# Minibinder variants against an Actinomycetes class I SAM-dependent methyltransferase

The target was a class I SAM-dependent methyltransferase from Actinomycetes.

Target sequence: MSEQHDFDRAYWERRWQEGHHGGAVGTSDPHPYLAEETSGLTPGTALDAGCGTGTEAIWLASHGWQVTAVDITSAALAVAAEHATASGVSERLRWVEADLTAWAPEARFDLVTTHYAHPVMPQLAFYDRISTWVAPGGTLLIVGHLHAPGATGHGHHPPEEASVTLADIIAGLDSTTWEILTAEEHHRTVTDPGGQEKTLHDVVVRATRRS

Starting binder sequence: SKSRNLLDELEADGGVLENKDYGLTLDDAYEHLWRKSHEVLEEPIIEDDDEDPNITVWTLTVLDPYGKIFTLFIAVDEDDNVLAAAKFDFDGNQ

Computed backbone of the complex, before any changes:
């Protein structure tokens, strides 16, 4: 074991240059599910469960929502707060460092949403948990990935309990309590640096809680 | 123990995590990618470090859930403990 080796910025920049450099284009623009699914809603209070560095929370705040944004990673929230200041919407955002498997809000929200988050609990249980935070007449918006196995060559696999189907999510939304307005699978094609096409599978569910 | 995500740590530190005991293994790093809906697109490139053959550098091509692709370098010791990491986007920024 060597502790004298520097893995500093110069080391990594050199490694990047030796293996690769600009010119590779691997993506199209992200699909705007949040904007599409919330376009018909009157802004009120929103909770973003697993907000990361704040992309969705800041977007909601920029569009009139009063947002509580929750993530377990304090470093992510620090970056999110800087982004919110740069966007001029900090007064509409409250950042909460919390473990979503144990934390719950004291109030319910007009919108509860989660985008691509996988807390350390069964995914369907996570969705059920956050659904209880939706106020009567409010909206639950789930945007997630349907997992496609990665080809690692070393057997690395996602946790089984983190993978769910659209049918599983729908089954968890009891029809006496929920009116499902969107329940869709979407396919997006991206091109990796080697020129191969990959397909992303997204799930989008929007439901309104009956009073 | 604090629950941390490698990707968020990288973002907060300007795309580079240097010489530190992060308390996580390579398997943990893969789980962190999964927890953020990231997919490893190709077989990783696995090479010994030029200066220390007990250090292995993994080069991953990663697709985030928004459709963006970036390179993730992870340096590990003989027990696959993460020693360092770096993230580079299309423009070579971290």
């Amino acid at each position: 074991m060597s502790e004298q080796h520097d893995f500093d910025r110069a080391y990594w920049e050199r490694r990047w240059q030796e293996g690769h450099h600009g010119g590779a284009v691997g993506t199209s623009d992200p699909h705007p599910y949040l904007a599409e699914e919330t376009s018909g809603l009157t802004p009120g209070t929103a909770l973003d469960a697993g907000c990361g560095t704040g992309t969705e929370a800041i977007w909601l705040a920029s569009h009139g929502w009063q947002v509580t944004a929750v993530d377990i990673t304090s470093a992510a929230l620090a970056v999110a707060a800087e982004h919110a200041t740069a966007s001029g919407v900090s007064e509409r955002l409250r950042w909460v460092e919390a473990d979503l498997t144990a934390w719950a809000p004291e109030a319910r929200f007009d919108l509860v949403t989660t985008h691509y988050a996988h807390p350390v609990m069964p995914q369907l249980a996570f969705y059920d948990r956050i659904s209880t935070w939706v106020a009567p007449g409010g909206t639950l918006l789930i945007v997630g990935h349907l997992h496609a196995p990665g080809a690692t060559g070393h057997g690395h696999h996602p946790p089984e309990e983190a993978s769910v189907t659209l049918a599983d999510i729908i089954a968890g939304l009891d029809s006496t309590t929920w009116e499902i307005l969107t329940a869709e699978e979407h396919h997006r094609t991206v091109t990796d640096p080697g020129g191969q096409e990959k397909t992303l599978h997204d799930v989008v569910v929007r439901a309104t809680r009956r009073s | 123990s604090k629950s941390r995500n490698l990707l968020d740590e990288l973002e907060a530190d300007g795309g580079v995590l240097e010489n530190k005991d992060y308390g996580l293994t390579l398997d943990d790093a893969y789980e962190h990618l999964w927890r953020k809906s990231h997919e490893v697109l190709e077989e990783p490139i696995i090479e010994d470090d030029d200066e220390d053959p007990n250090i292995t550098v993994w080069t991953l091509t990663v697709l985030d859930p928004y459709g963006k692709i970036f390179t993730l370098f992870i340096a590990v010791d003989e027990d696959d403990n993460v020693l360092a990491a770096a993230k580079f986007d299309f423009d070579g920024n971290q």

All structures and binding effects described here were computed, and none was measured.

1. The first mutant changed binder serine 37 to asparagine. This loop serine hydrogen bonded to target His118 and the backbone of Tyr116, and lay against Tyr116 and His145. The mutant came out far behind the starting design in the prediction and was dropped. It had no reliable bound model, but the larger amide probably fitted poorly where a small hydroxyl had sat.

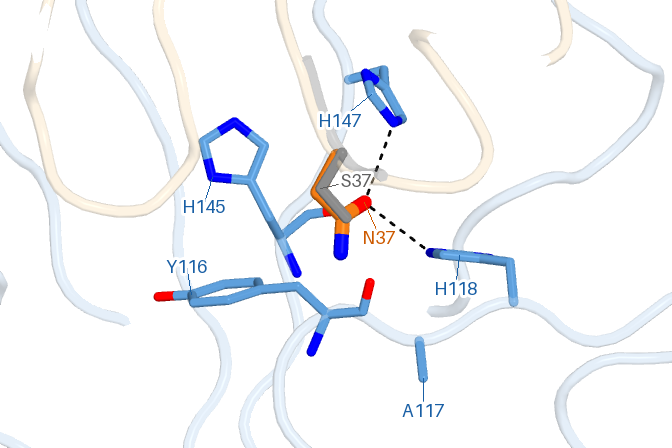
Binder serine 37 (old side chain, gray) to asparagine (new, orange), with target Tyr116, His118 and His145 (blue). Dashes in these pictures mark polar contacts in a single prediction; only those that persist from model to model count as bonds in the text.

2. Binder proline 44, a loop residue that only grazed target Thr152, was changed to aspartate. The prediction put this mutant far behind, so the start remained the working design. The binder could not be placed with confidence. So faint a contact did not explain the loss; the rigid proline may have held its loop in shape.

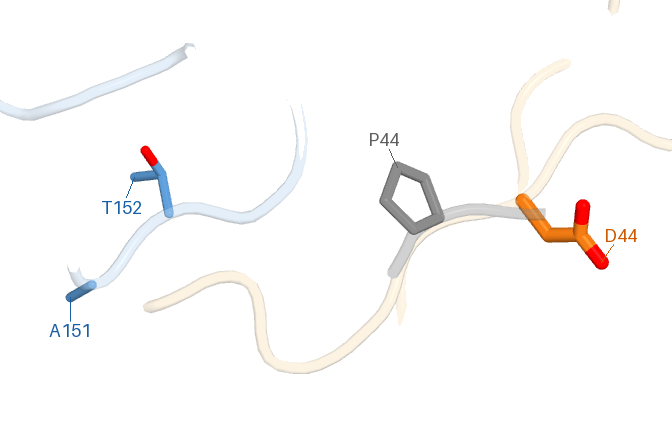
Binder proline 44 to aspartate, near target Ala151 and Thr152.

3. In the binder's first helix, aspartate 8 was changed to glutamate. Asp8 hydrogen bonded to target Thr73, touched Thr73 and Ala76, and sat near the like charge of Asp71. The mutant came out level in the prediction and was not kept. Glu8 reproduced all these contacts, although binder Glu11 lost touch with target Val79. The longer acid apparently offered the same balance of hydrogen bonding and repulsion.

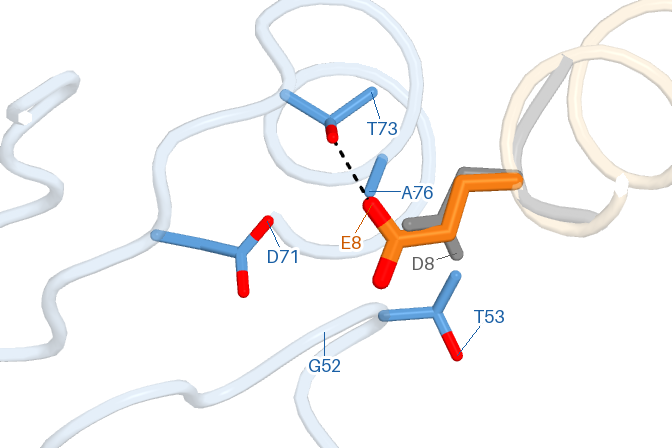
Binder aspartate 8 to glutamate, with target Asp71, Thr73 and Ala76.

4. Arginine 35, in the binder's second helix, was changed to glutamate. Arg35 made a backbone-to-backbone hydrogen bond with target His118, bonded through its side chain to the backbones of His118 and Pro119, and rested on His118 and Val120. This mutant fell far behind in the prediction and was discarded. No dependable pose emerged. A likely reason was that a carboxylate cannot donate hydrogen bonds to backbone carbonyls as arginine does.

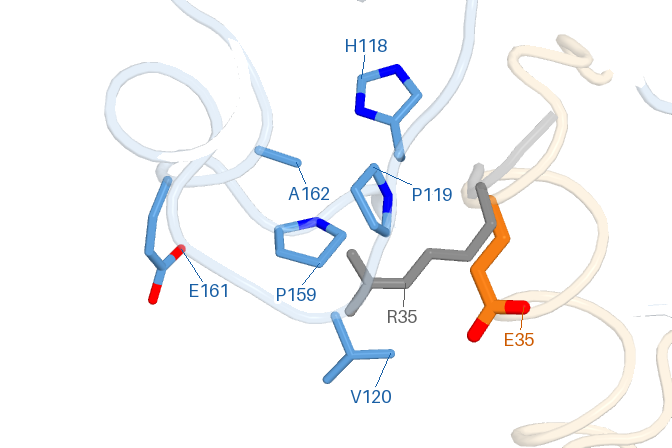
Binder arginine 35 to glutamate, with target His118, Pro119, Val120 and Glu161.

5. The next mutation was binder arginine 35 to aspartate, again replacing the side chain that engaged target His118, Pro119 and Val120. It came out far behind in the prediction, and Arg35 stayed. The bound arrangement was too uncertain to read. Aspartate presumably shared glutamate's lack of donors and had even less reach.

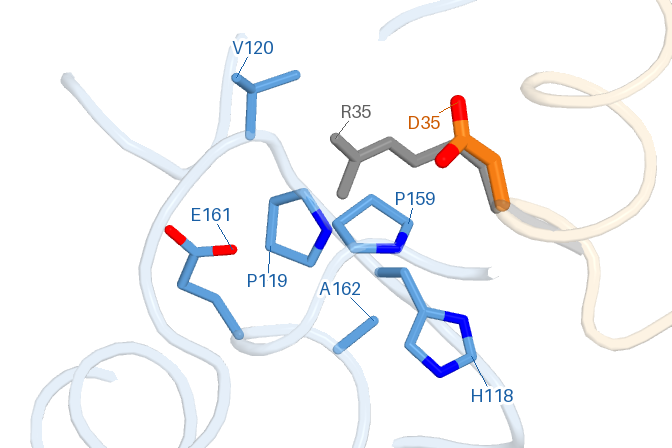
Binder arginine 35 to aspartate, with target His118, Pro119, Val120 and Glu161.

6. Binder arginine 4 was changed to phenylalanine in the N-terminal loop, where it had only brushed target Thr73. The mutant came out far ahead in the prediction and became the working design. Phe4 made no consistent target contact, and two contacts disappeared: binder Ala12 with target Ala75, and binder Phe90 with target Ala24. The contacts did not explain the gain, which may have arisen within the binder itself.

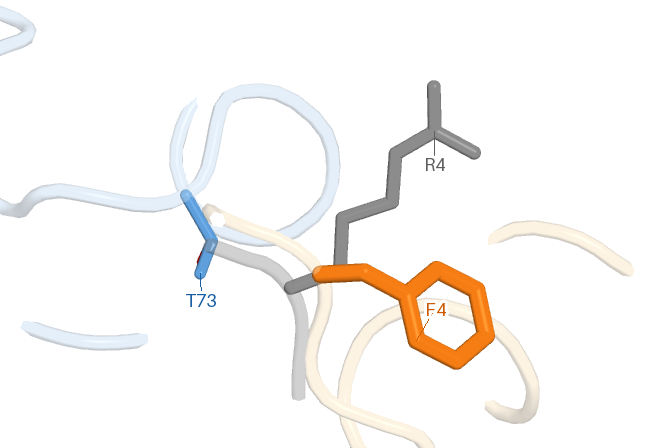
Binder arginine 4 to phenylalanine, near target Thr73.

7. Four binder mutations came together: glutamate 11 to histidine, arginine 35 to leucine, aspartate 49 to methionine and tyrosine 66 to glutamate. Glu11 touched target Val79 from the first helix, and Arg35 engaged target His118 through Val120. In the loops, Asp49 hydrogen bonded to target His5 and Tyr11, while Tyr66 bonded to target Glu56 and lay against Tyr116. In the prediction the set finished far behind, and it was dropped. It yielded no trustworthy complex. Losing several hydrogen bonds and placing an acid beside target Glu56 were plausible causes, but could not be separated.

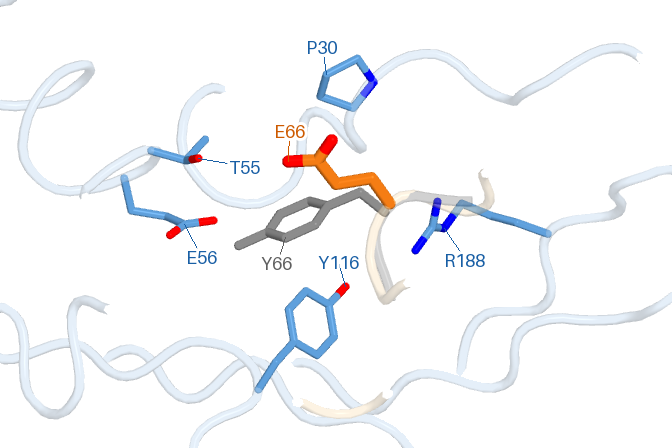
Binder tyrosine 66 to glutamate, laid onto the earlier design's pose, with target Pro30, Glu56 and Tyr116.

8. This mutant changed binder aspartate 13 to methionine, leucine 26 to isoleucine, glutamate 51 to phenylalanine and glycine 67 to isoleucine. In the helices, Asp13 grazed target Arg9 and Leu26 had no regular partner. Loop residue Glu51 rested on target His5, and Gly67, in the third strand, skimmed target Thr27, Ser28 and Arg188. The mutant came out far behind in the prediction and was set aside. Its pose was unresolved. A branched side chain replacing glycine could have crowded the target or strained the strand, though no mutation was isolated.

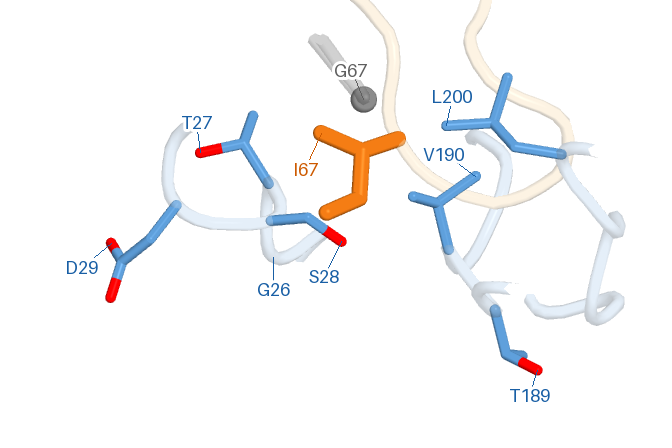
Binder glycine 67 to isoleucine, laid onto the earlier design's pose, with target Thr27, Ser28 and Val190.

9. Binder asparagine 19, in a loop lying against target Gln4 and Phe7, was changed to tyrosine. The prediction placed the mutant ahead, and Tyr19 joined Phe4 in the working design. The tyrosine kept both contacts and added a hydrogen bond to target Gln4. That bond was the visible difference but not necessarily the cause; removing the asparagine may itself have suited the loop in this design.

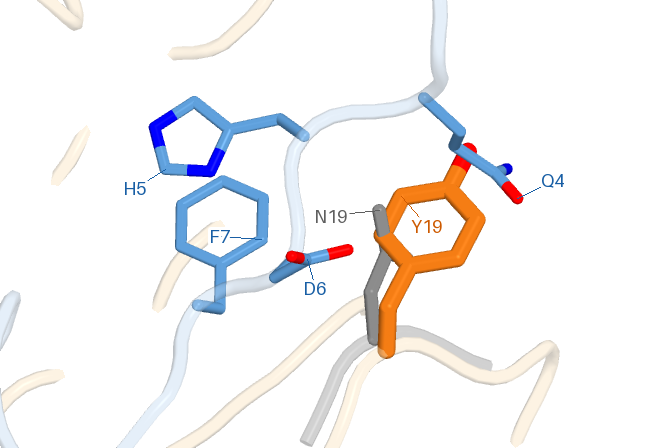
Binder asparagine 19 to tyrosine, with target Gln4 and Phe7.

10. Binder tyrosine 19, with its bond to target Gln4 and its packing against Gln4 and Phe7, was then changed to aspartate. The two designs came out about even in the prediction, so Tyr19 stayed. Asp19 touched only target Phe7, which suggested that neither the aromatic ring nor the bond to Gln4 was essential.

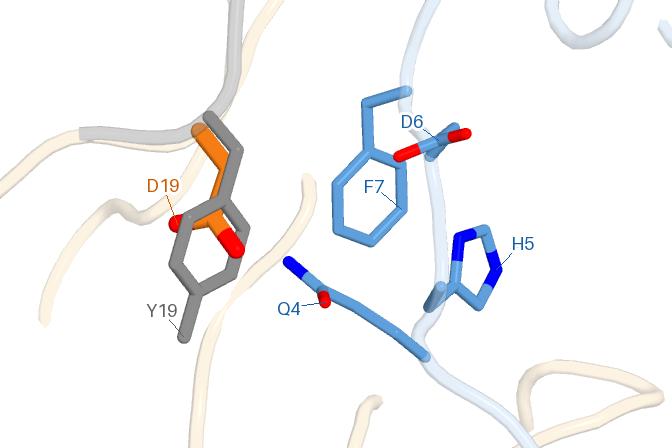
Binder tyrosine 19 to aspartate, with target Gln4 and Phe7.

11. Binder serine 37 to asparagine was tried on the updated working design, where the serine still bonded to target His118 and the Tyr116 backbone and touched His145. The mutant came out far behind in the prediction and was dropped. Asn37 hydrogen bonded to target His118, His145 and His147, but not to the Tyr116 backbone. Binder Trp34 also lost target His147, and binder Glu39 lost its bond to target His145. The extra bonds apparently could not make up for the missing backbone bond and the disturbed neighbors.

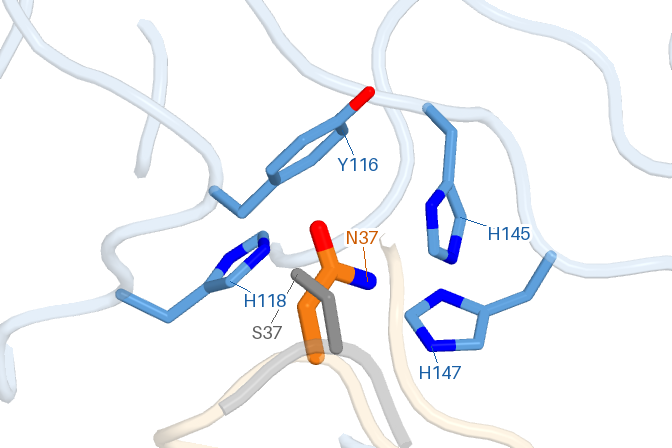
Binder serine 37 to asparagine, among target Tyr116, His118, His145 and His147.

12. Binder glutamate 9 to lysine, aspartate 27 to arginine, arginine 35 to asparagine and glutamate 51 to asparagine were combined. From the helices, Glu9 and Asp27 brushed target Ala75 and His156 respectively. Arg35 held target His118 through Val120, and Glu51 touched target His5. The prediction left this mutant far behind, and nothing was kept. Asn35 preserved both bonds to target His118 but lost the Pro119 bond and the packing. Among other shifts, binder Asp8 lost its bond to target Thr73 while binder Asn5 gained one, and binder Trp34 left target Pro159. Shortening residue 35 probably contributed, although three other charges changed too.

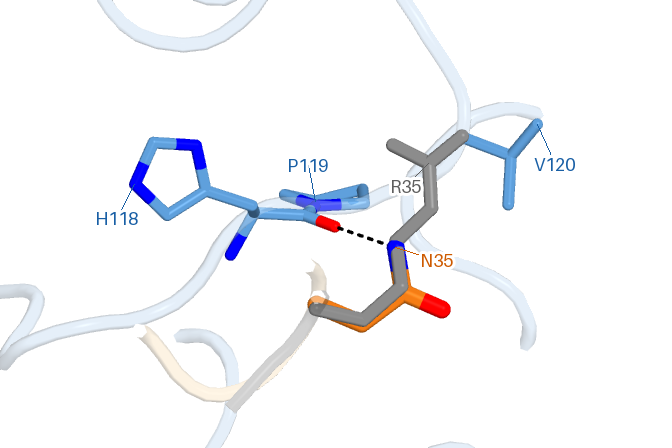
Binder arginine 35 to asparagine, with target His118, Pro119 and Val120.

13. Binder valine 16, a loop residue resting on target Arg9 and Trp12, was changed to leucine. It came out level in the prediction and was not adopted. Leu16 kept only Trp12. Binder Gly14 lost its backbone bond to target Arg9 and binder Phe90 left target Pro193, while binder Glu39 and Gly67 gained bonds to target His147 and Thr27 respectively. These gains and losses may have offset each other.

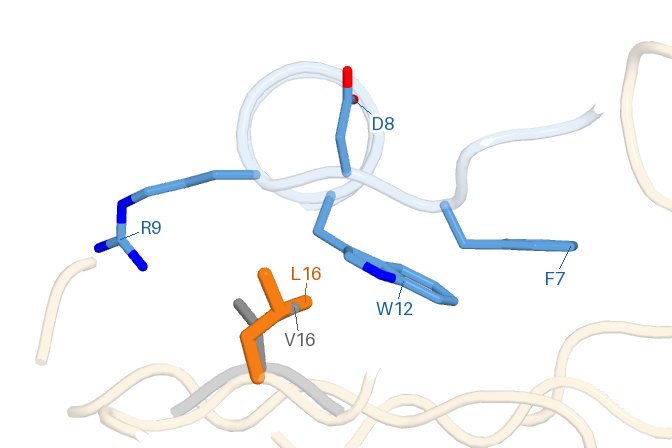
Binder valine 16 to leucine, with target Arg9 and Trp12.

14. Binder glutamate 39, which hydrogen bonded from a loop to target His145, was changed to leucine. The mutant was neither ahead nor behind in the prediction, and Glu39 remained. Leu39 only skimmed target Leu200; binder Pro44 gained contact with target His154, and binder Trp34 lost target His147. The bond to His145 therefore seemed dispensable.

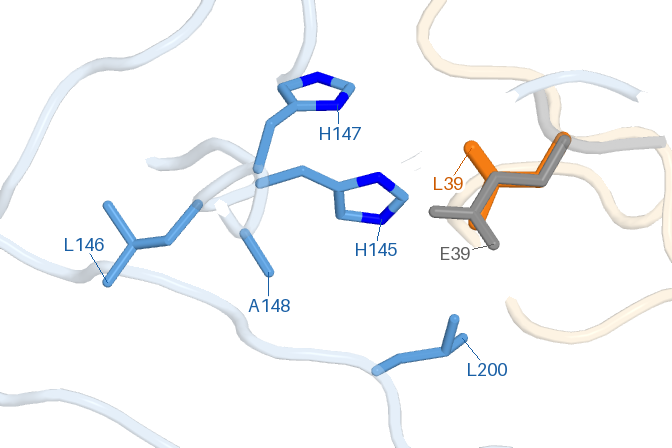
Binder glutamate 39 to leucine, with target His145, His147 and Leu200.

15. The next mutant combined binder glutamate 11 to valine, glutamate 39 to tyrosine, threonine 71 to aspartate and glycine 92 to methionine. Glu11 touched target Val79, and Glu39 bonded to target His145. Thr71, in the third strand, lay against target Trp16, which loop residue Gly92 just reached. The prediction came out about even, leaving the working design unchanged. Val11 kept target Val79, Asp71 added a bond to target Trp16, and Met92 found no lasting partner. Tyr39 bonded to target His145 and spread over Ala148, Pro149 and Leu200. Binder Trp34 and Ser37 lost packing against target His147 and His145, which may have helped cancel the gains.

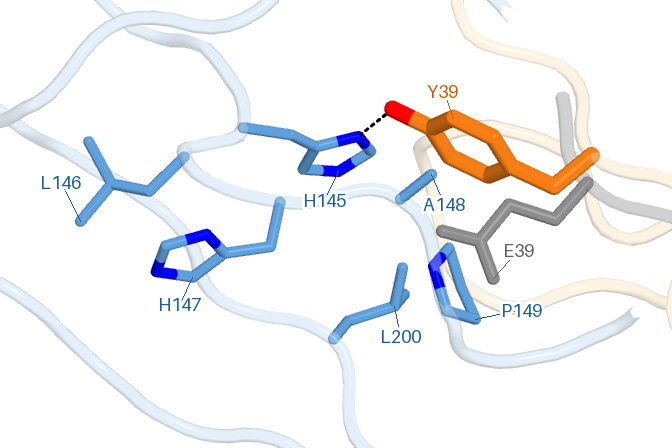
Binder glutamate 39 to tyrosine, with target His145, Ala148, Pro149 and Leu200.

16. Binder tyrosine 19 to asparagine came with aspartate 48 to proline, leucine 63 to valine and phenylalanine 90 to serine. Tyr19 engaged target Gln4 and Phe7, and Asp48, in the first strand, grazed target Arg15. Leu63, in the second, lay on target Val190 and Leu200, while loop residue Phe90 touched target Val25 and Pro193. The mutant came out ahead in the prediction and became the working design. Asn19 touched target Asp6 and Phe7, Pro48 had no consistent contact, Val63 kept only target Leu200, and Ser90 brushed target Trp16 and Val25. Elsewhere, binder Lys2 gained a salt bridge to target Asp99, and binder Pro44 met target His154. The binder may have settled more favorably overall, but no single mutation could be credited.

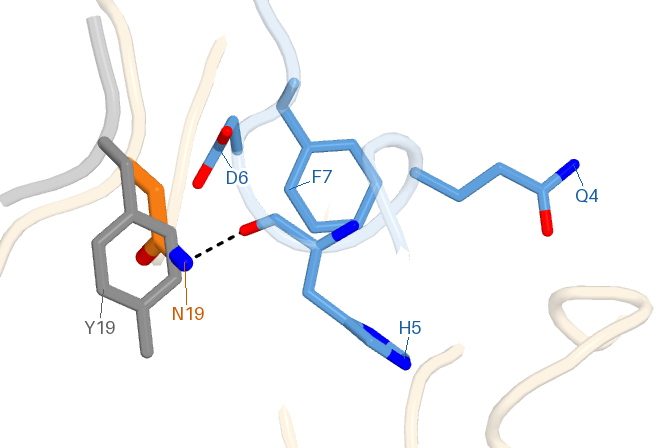
Binder tyrosine 19 to asparagine, with target Gln4, Asp6 and Phe7.

17. Binder glutamate 11, resting on target Val79, was changed to phenylalanine. In the prediction this mutant fell far behind, and Glu11 was retained. Phe11 reached target Thr53, Val79 and His83, and binder Glu39 gained a bond to target His147. However, binder Lys2 lost its salt bridge and binder Ala12 left target Ala75. The bulky ring may have won its contacts by displacing the first helix.

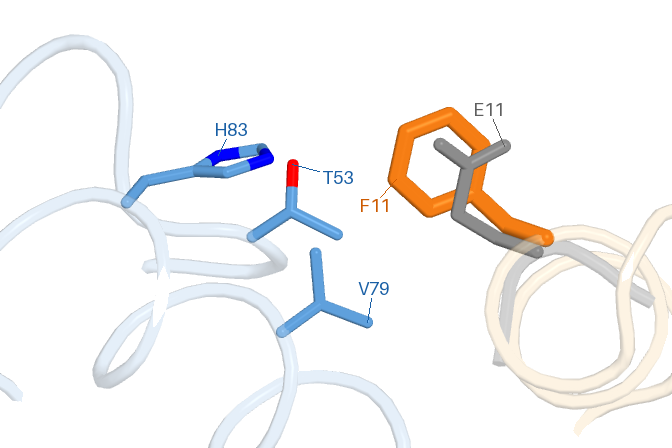
Binder glutamate 11 to phenylalanine, with target Thr53, Val79 and His83.

18. This mutant changed binder asparagine 5 to aspartate, aspartate 13 to methionine, leucine 26 to phenylalanine and aspartate 91 to glutamate. Leu26 now lay against target His156, while Asn5, Asp13 and Asp91 only grazed target Thr73, Arg9 and Trp16 respectively. It came out behind in the prediction and was not kept. The three faint contacts persisted, but Phe26 lost target His156. Binder Ser3 gained contact with target Ile72, while binder Lys2 lost its bridge to target Asp99. Either loss could have mattered, and the mutation responsible was not isolated.

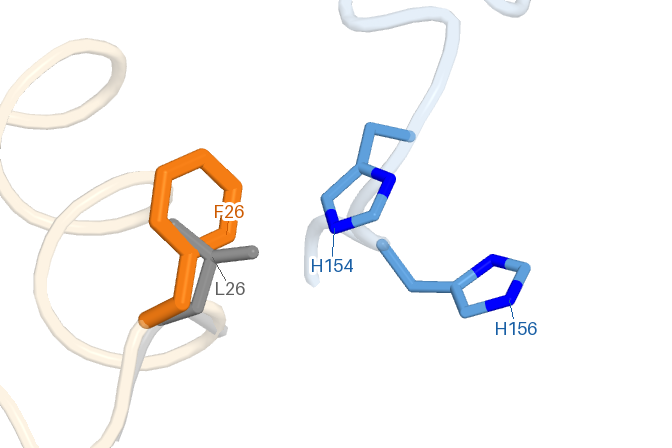
Binder leucine 26 to phenylalanine, with target His154 and His156.

The best design overall was mutant 16, which came out far ahead of the start in the prediction and had a confidently modelled interface. It carried arginine 4 to phenylalanine, aspartate 48 to proline, leucine 63 to valine and phenylalanine 90 to serine, with position 19 back at asparagine.

Final binder sequence: SKSFNLLDELEADGGVLENKDYGLTLDDAYEHLWRKSHEVLEEPIIEPDDEDPNITVWTLTVVDPYGKIFTLFIAVDEDDNVLAAAKFDSDGNQ

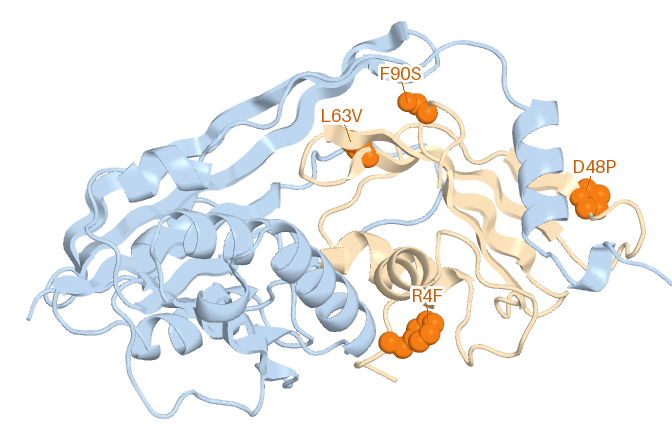
The whole final complex, with the target pale blue, the binder pale orange and the side chains that differ from the start as orange spheres.

The predictions favored a binder that hydrogen bonded to the backbone of the target's Tyr116 to Val120 loop. That meant a small hydroxyl at binder position 37, where asparagine fell far behind twice, and a long donor, arginine, at 35, where both acids did. They also favored proline at 44 and phenylalanine over arginine at 4, for reasons the contacts did not reveal. The salt bridge from binder Lys2 to target Asp99 appeared in one mutant that came out ahead and vanished in two that fell behind, but was never tested alone.

In the final model, binder Val57, Phe73, Ala75 and Phe88 offered a nonpolar face to target Phe7, Trp12 and Trp16. Binder Trp34 lay against target His118, His147, Pro158 and Pro159, and binder Tyr66 bonded to target Glu56. None of these binder residues was varied singly, so their importance was inferred from the structure.

The predictions tolerated either acid at binder position 8, leucine at 16, and varied side chains at 19 and 39. They disfavored phenylalanine at 11 and every combination that removed Arg35 or Gly67. Added contacts alone were a poor guide to predicted binding, especially when a larger side chain cost its neighbors theirs.